Biochemist: What are the two sequences?

Structural biologist: The target is a transcriptional regulator from Bacteroidota: MKAVFIIFNQAITNKVEKALELAQIKGFSKWNEMVGAGSNEGEPHLGTHVWPSLNSGIFTVLEDEKVKTLLNLIEQINNIAEAQGIHAFVWNIETMV

The starting binder is a nanobody, numbered sequentially along its chain: QVQLVESGGGLVQPGGSLRLSCAASGFTYPIVAFGWYRQAPGKQRELVARFVLYELRNYADSVKGRFTISGDNAKNTVYLQMNSLKPEDTAVYYCNAETFTRDGGFGDEDYWGQGTQVTVSS

A model of the two together, with the target as the first chain:
């Protein structure tokens, strides 16, 4: 089992949720209205008058066979929506209940 | 310009087999998923099989073990092999393709073929 965390601009939520659907992922937790700033040249996402963009985050646990498909779908979104910023992080789950 | 062309439908007896094909052309963005859907008279269109990135296959419970989705990435073509056909498989079968686009709205672009009739009857 793997844990996957995806952080992305709220504006592309439907694309990310579609990727979850296509990868047959039924269970996830979502955070909205997340603030953040990257170390790159992209604009910060602070939810302010000057920088109104916000991020969302999705956490899910899935079988190893679905991880590759999900990451490939995220890569397809990233290639199209480059300026929106999307990152996925994957790690092993040592124990879960 | 964008086209999905289905073929392979027809009349078959219970227990028979058919192979549906769907050829895609004219797409400017990569196709991320192909799907086969069906609609029987008086019923909602339902997912039969989906093939994501030519990697992940998904089937409706009612067709598992009888139907197989496959594809040829080089030809942008997807197939549905239907074995052990039953009268309840009678429907119009539609090919669907999904893409992510730069300018698409949320939910992005999906495209549908014209449909091909499958009739399972003695």
């Amino acid at each position: 089992m793997k844990a996957v965390f995806i952080i992305f601009n709220q504006a592309i939520t439907n694309k990310v949720e579609k990727a979850l659907e296509l990868a047959q992922i039924k269970g996830f937790s979502k955070w909205n209205e997340m603030v953040g700033a990257g170390s790159n040249e992209g604009e910060p996402h602070l939810g302010t008058h000057v920088w109104p963009s916000l991020n969302s985050g999705i956490f899910t646990v899935l079988e190893d066979e679905k991880v590759k498909t999900l990451l490939n779908l995220i890569e397809q979104i990233n290639n199209i929506a480059e300026a929106q910023g999307i990152h996925a992080f994957v790690w092993n789950i040592e124990t879960m209940v | 310009q964008v086209q999905l062309v289905e073929s392979g439908g027809g009349l078959v007896q219970p227990g028979g087999s058919l192979r549906l094909s769907c050829a895609a052309s004219g797409f400017t963005y990569p196709i991320v998923a192909f799907g086969w859907y069906r609609q029987a008279p008086g019923k909602q269109r339902e997912l039969v099989a989906r093939f994501v990135l030519y990697e992940l296959r998904n089937y409706a419970d009612s067709v598992k073990g009888r139907f197989t989705i496959s594809g040829d990435n080089a030809k942008n073509t997807v197939y549905l092999q239907m074995n052990s056909l039953k009268p309840e498989d009678t429907a119009v079968y539609y090919c669907n393709a999904e893409t992510f686009t730069r300018d698409g709205g949320f939910g992005d672009e999906d495209y549908w073929g014209q449909g091909t009739q499958v009739t399972v009857s003695s």

All structures and binding effects here are model predictions, not experimental findings.

Biochemist: Where does the nanobody sit?

Structural biologist: Mainly against two target helices, where hydrophobic L22, L73 and I77 lie near charged K15, K18 and E21. CDR1 and CDR2 cover the leucines, while CDR3 reaches the lysines.

Biochemist: What happens with V32F, R50N and D108E?

Structural biologist: The modelled interaction gets much weaker. V32 ordinarily rests on target L73 and Q76, while R50 and D108 form salt bridges with target E21 and K15. The mutant has no reliable pose, so crowding and lost charge pairing are only possibilities.

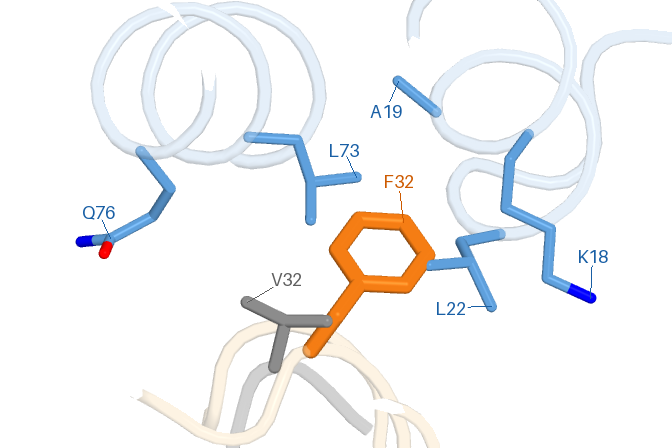
V32F on the earlier pose near target L22, L73 and Q76, with the old side chain gray, the new orange and the target blue. The close-ups each come from a single predicted structure, whose polar contacts are dashed; the text goes by what most predictions agree on, which may be fewer bonds.

Biochemist: And V32T with R102Y?

Structural biologist: That is expected to reduce affinity. R102 only grazes target I80 in the incumbent, our best design so far. Threonine brings a hydroxyl toward target L73, perhaps unfavorably, but the mutant's placement is uncertain.

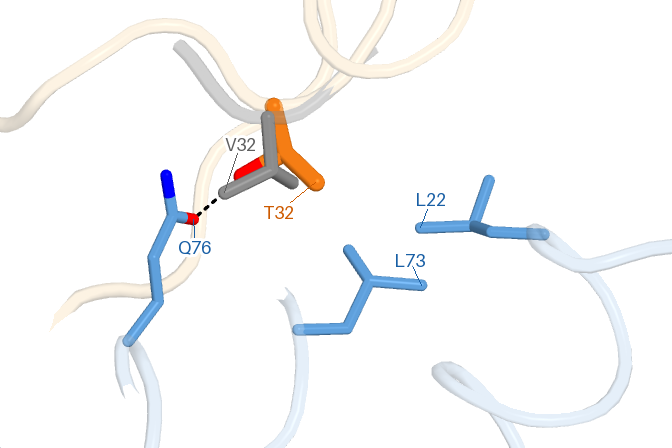
V32T beside target L22, L73 and Q76.

Biochemist: How about R57K, F100K and D108E?

Structural biologist: Predicted affinity falls sharply. R57 contacts target Q24 through its backbone, and F100 lies against target K15, K18, Q76 and I77. A lysine at 100 could both lose packing and repel those lysines, though no trustworthy pose confirms this.

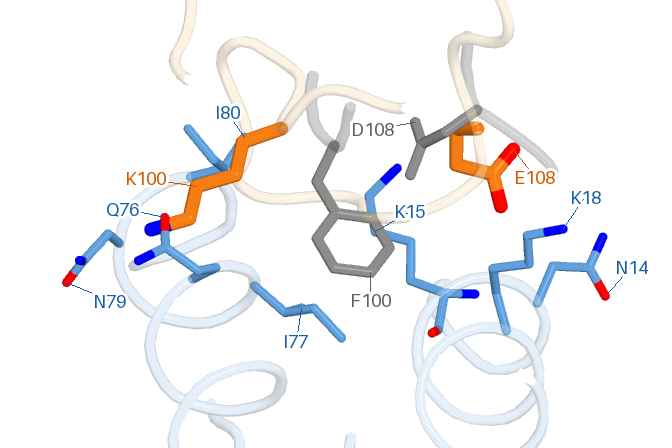
F100K and D108E on the earlier pose, near target K15, K18 and I77.

Biochemist: What do V32P, V52I and E98W do?

Structural biologist: They weaken the modelled interaction. P32 hardly reaches target L73 and Q76, and I52 keeps target L22 but loses T69 and L73. W98 trades the salt bridge to target K18 for packing on K18 and L22. The binder's E55 also loses its hydrogen bonds to target T69 and N72.

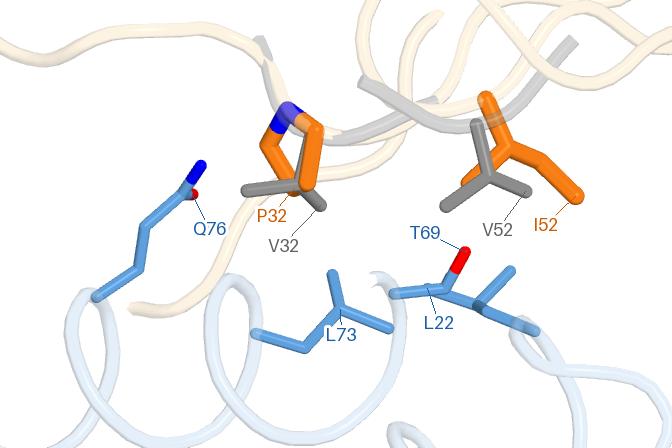
V52I and V32P with target L22, T69, L73 and Q76.

Biochemist: What about L56W, N58F and E98D?

Structural biologist: This mutant is expected to reduce affinity. W56 leaves target A23 and Q24 for K68 and N72, F58 spreads onto target A23, K66 and T69, and D98 keeps the salt bridge. The pose shifts and the binder's Y29 and V32 lose their packing, so CDR2's aromatics may come at CDR1's expense.

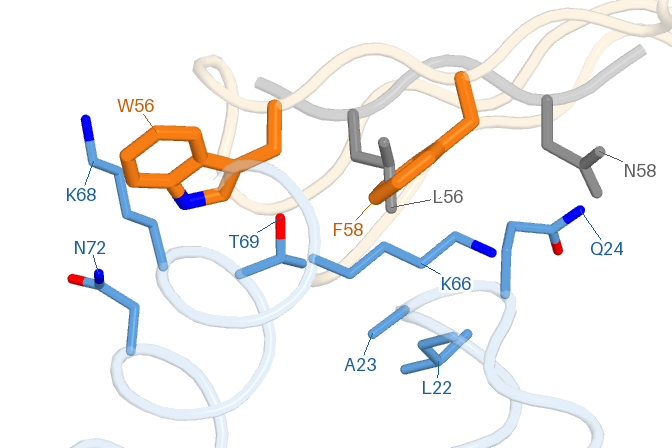
L56W and N58F near target A23, Q24, T69 and N72.

Biochemist: And A33S, R57I and N58Y?

Structural biologist: The modelled interaction gets weaker. In the incumbent, A33 touches target L22, while R57 and N58 meet target Q24. The mutant cannot be placed with confidence, leaving the cause open.

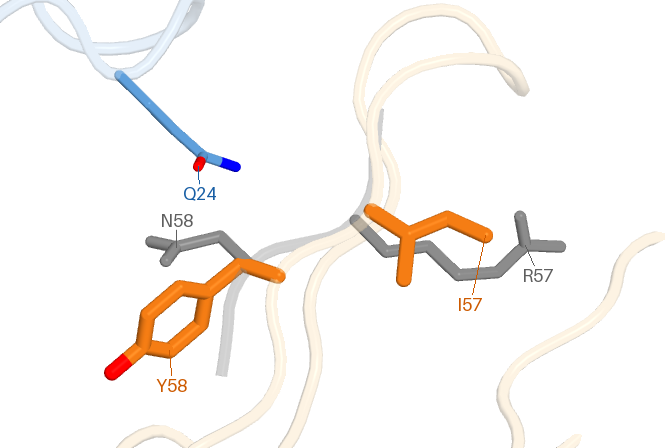
N58Y and R57I beside target Q24.

Biochemist: What comes of V32I, G104L and D108S?

Structural biologist: They are expected to enhance affinity, and this mutant becomes the incumbent. I32 adds target L22 to valine's contacts, plausibly filling the hydrophobic patch better. L104 reaches target Q84, and S108 gives up the salt bridge to target K15 to lie against K18. CDR3 also gains backbone hydrogen bonds with target N14 and K15. No single edit can take the credit.

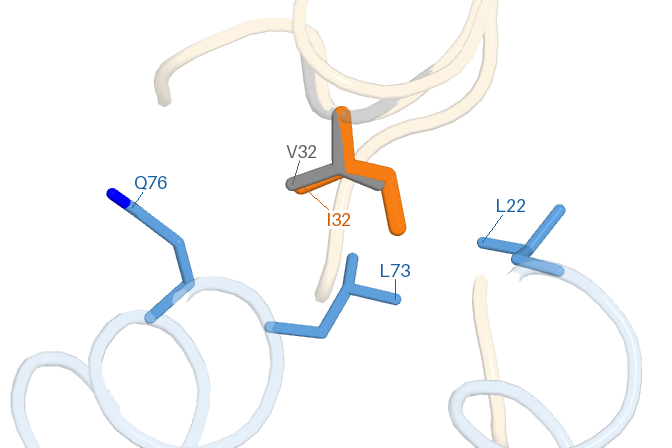
V32I with target L22, L73 and Q76.

Biochemist: How do R50S, L53F and G105D fare?

Structural biologist: Predicted binding is far weaker, with no dependable pose. Serine cannot reproduce R50's salt bridge to target E21. Phenylalanine may crowd target N72 and L73, where L53 sits, and aspartate could disturb G105's backbone bond to target N14.

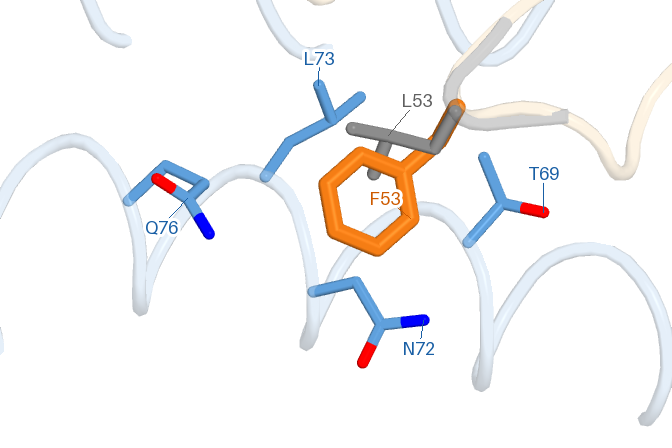
L53F near target T69, N72 and L73.

Biochemist: And T99V with F106T?

Structural biologist: The modelled interaction gets stronger, so both edits are carried forward. Position 99 has no persistent target contact either way, and T106 keeps the backbone hydrogen bond to target K15. The binder's L104 now touches target I12, so the loop may settle better.

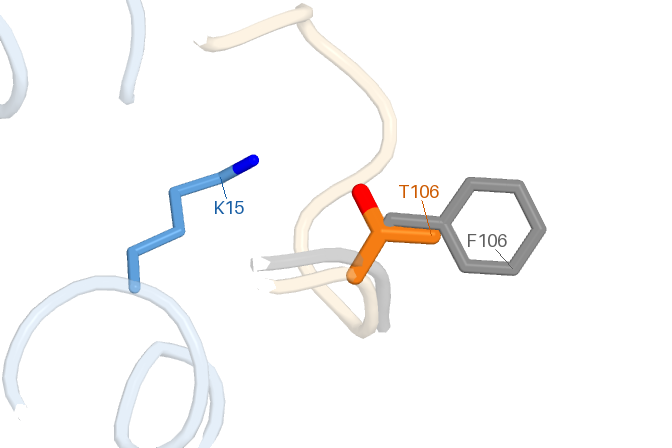
F106T beside target K15.

Biochemist: What about E55Q, N58D and D110E?

Structural biologist: Expected affinity is essentially unchanged, and the incumbent stays. Q55 hydrogen-bonds to target T69 and N72 as glutamate does, suggesting the charge is dispensable. D58 still rests on target Q24, and position 110 makes no lasting contact before or after.

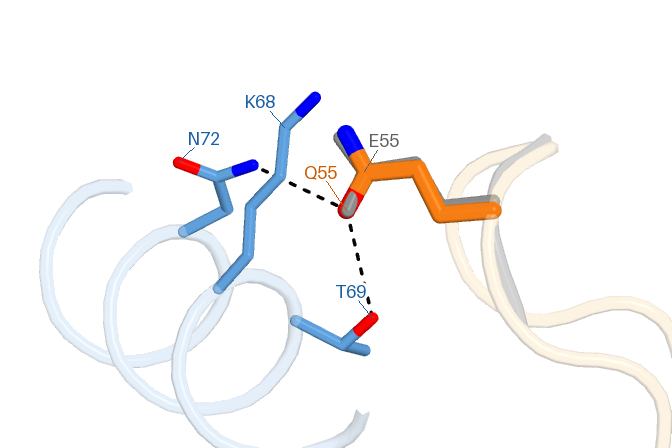
E55Q with target K68, T69 and N72.

Biochemist: What do V52S, G107L and S108I give?

Structural biologist: A large drop in predicted affinity, without a convincing pose. Serine would thin V52's hydrophobic contact with target L22 and L73. G107 skims target N14, K15 and K18, and S108 adjoins K18, so larger side chains there may not fit.

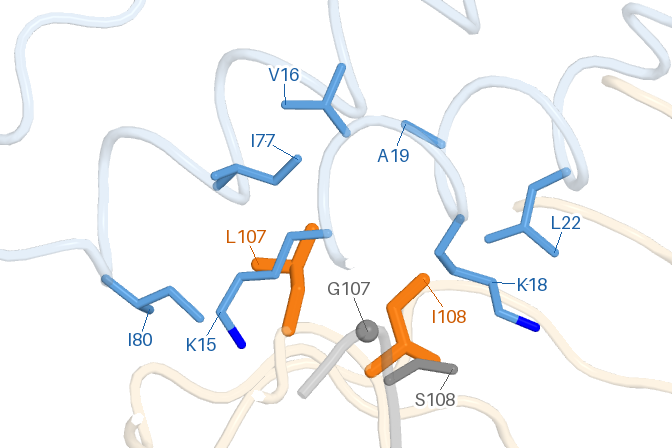
G107L and S108I on the earlier pose, near target K15, K18 and L22.

Biochemist: And E55Q with R102D?

Structural biologist: The modelled interaction gets much weaker, and the binding position is unresolved. The incumbent's R102 forms a salt bridge with target E82, which aspartate cannot make. Since an earlier mutant tolerates Q55, suspicion falls on R102D, at least in this version of the loop.

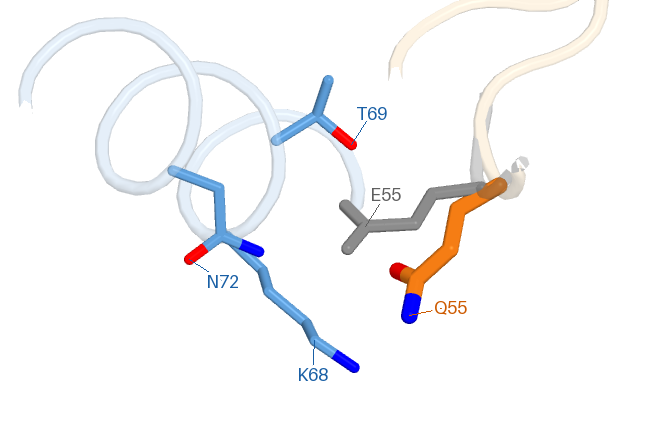
E55Q on the earlier pose, near target K68, T69 and N72.

Biochemist: How about V52L, F100V and G107I?

Structural biologist: These are expected to reduce affinity greatly. Leucine reshapes V52's contact with the target leucines, valine offers less surface than F100 toward target Q76 and I77, and isoleucine adds bulk beside target K15. Without a credible pose, these explanations remain guesses.

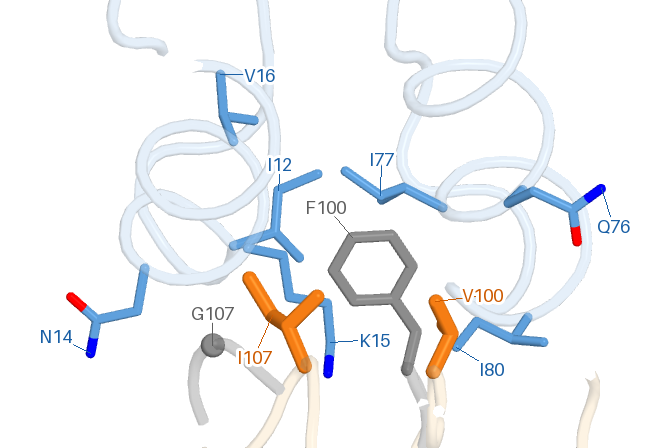
F100V and G107I on the earlier pose, near target N14, K15 and I77.

Biochemist: What happens with A33T, N58S and G107A?

Structural biologist: Predicted binding weakens. T33 keeps target L22 and A107 sits more closely against target N14, K15 and K18, but S58 hardly meets target Q24. The binder's R50 loses target L22, while V52 and E55 lose T69, so CDR2's losses may outweigh CDR3's gains.

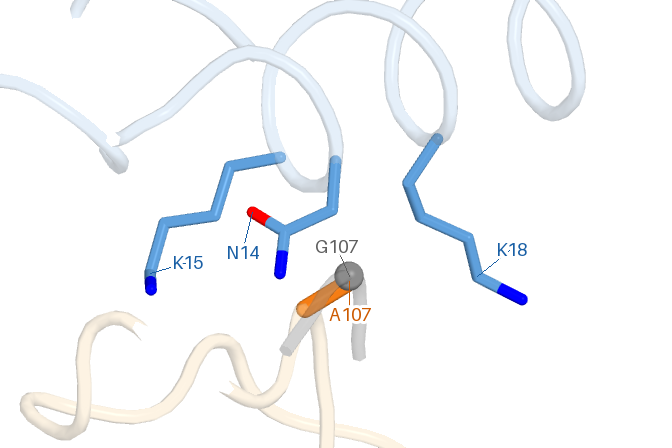
G107A with target N14, K15 and K18.

Biochemist: And A33G, R50F and G107T?

Structural biologist: The modelled interaction gets far weaker. G33 no longer holds target L22, and F50 only brushes it, with no salt bridge to target E21. T107 gains a hydrogen bond to target N14, but the binder's R57, L104 and S108 lose contacts. Uncovering L22 may be part of the cost.

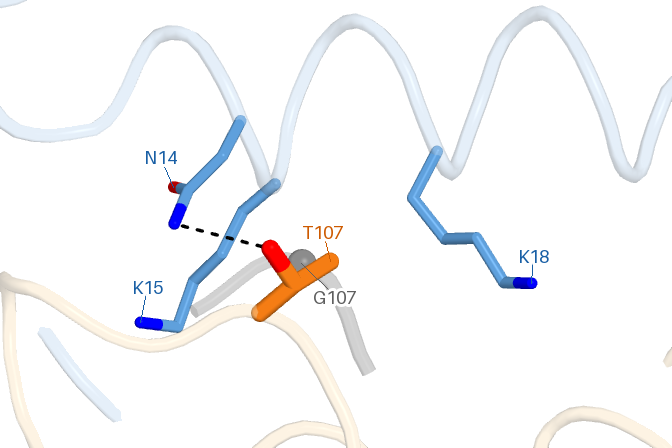
G107T with target N14, K15 and K18.

Biochemist: What about E55Q, R102D and G105S?

Structural biologist: This mutant is expected to enhance affinity and becomes the incumbent. Q55 keeps its hydrogen bonds, S105 keeps the backbone bond to target N14, and D102 lies against target E82 despite their like charges. Only G105S separates it from the much poorer E55Q, R102D mutant, so serine makes the difference in this background. The contacts do not explain why, though serine may restrict the loop's flexibility.

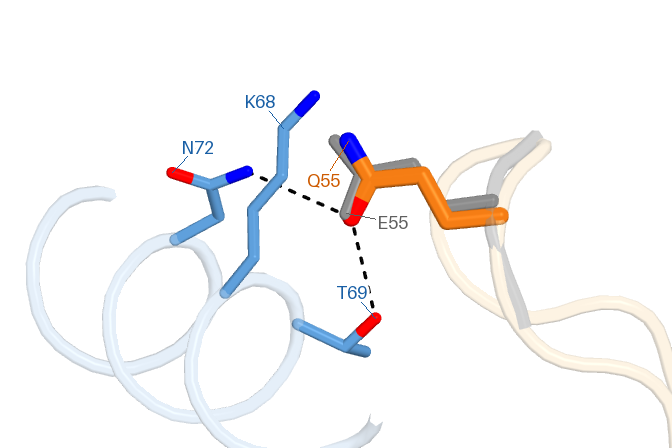
E55Q beside target K68, T69 and N72.

Biochemist: Which design is best overall?

Structural biologist: That one, with V32I, E55Q, T99V, R102D, G104L, G105S, F106T and D108S. Its pose is confidently predicted, and its modelled interaction is far stronger than the starting design's: QVQLVESGGGLVQPGGSLRLSCAASGFTYPIIAFGWYRQAPGKQRELVARFVLYQLRNYADSVKGRFTISGDNAKNTVYLQMNSLKPEDTAVYYCNAEVFTDDLSTGSEDYWGQGTQVTVSS

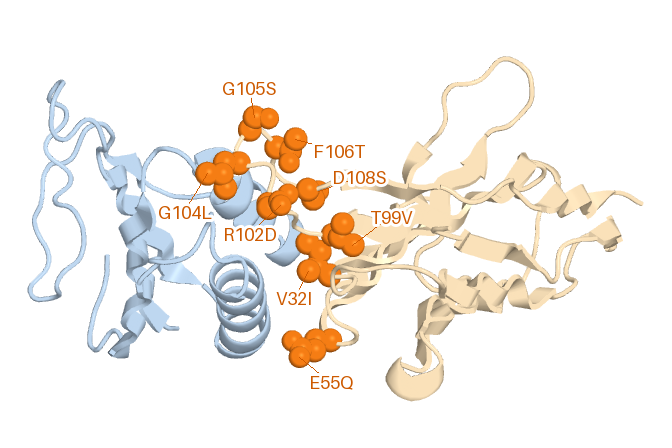
The final complex, with the target pale blue, the binder pale orange and the edited side chains as orange spheres.

Biochemist: So what does this target want from a binder?

Structural biologist: The predictions favor closely fitting hydrophobic side chains over target L22, L73 and I77, supplied by I32, A33, V52, L53 and F100, with R50 also against L22. Around them, they favor glutamine or glutamate at 55 for target T69 and N72, and an acid at 98 for target K18. CDR3 does best with backbone hydrogen bonds to target N14 and K15, leucine at 104 reaching target I12, and small residues at 105, 107 and 108.

They disfavor mutants that replace R50, V52, F100 or G107, put aromatics in CDR2, or introduce D102 without S105. Because the edits come in groups, most of these preferences are inferences about combinations.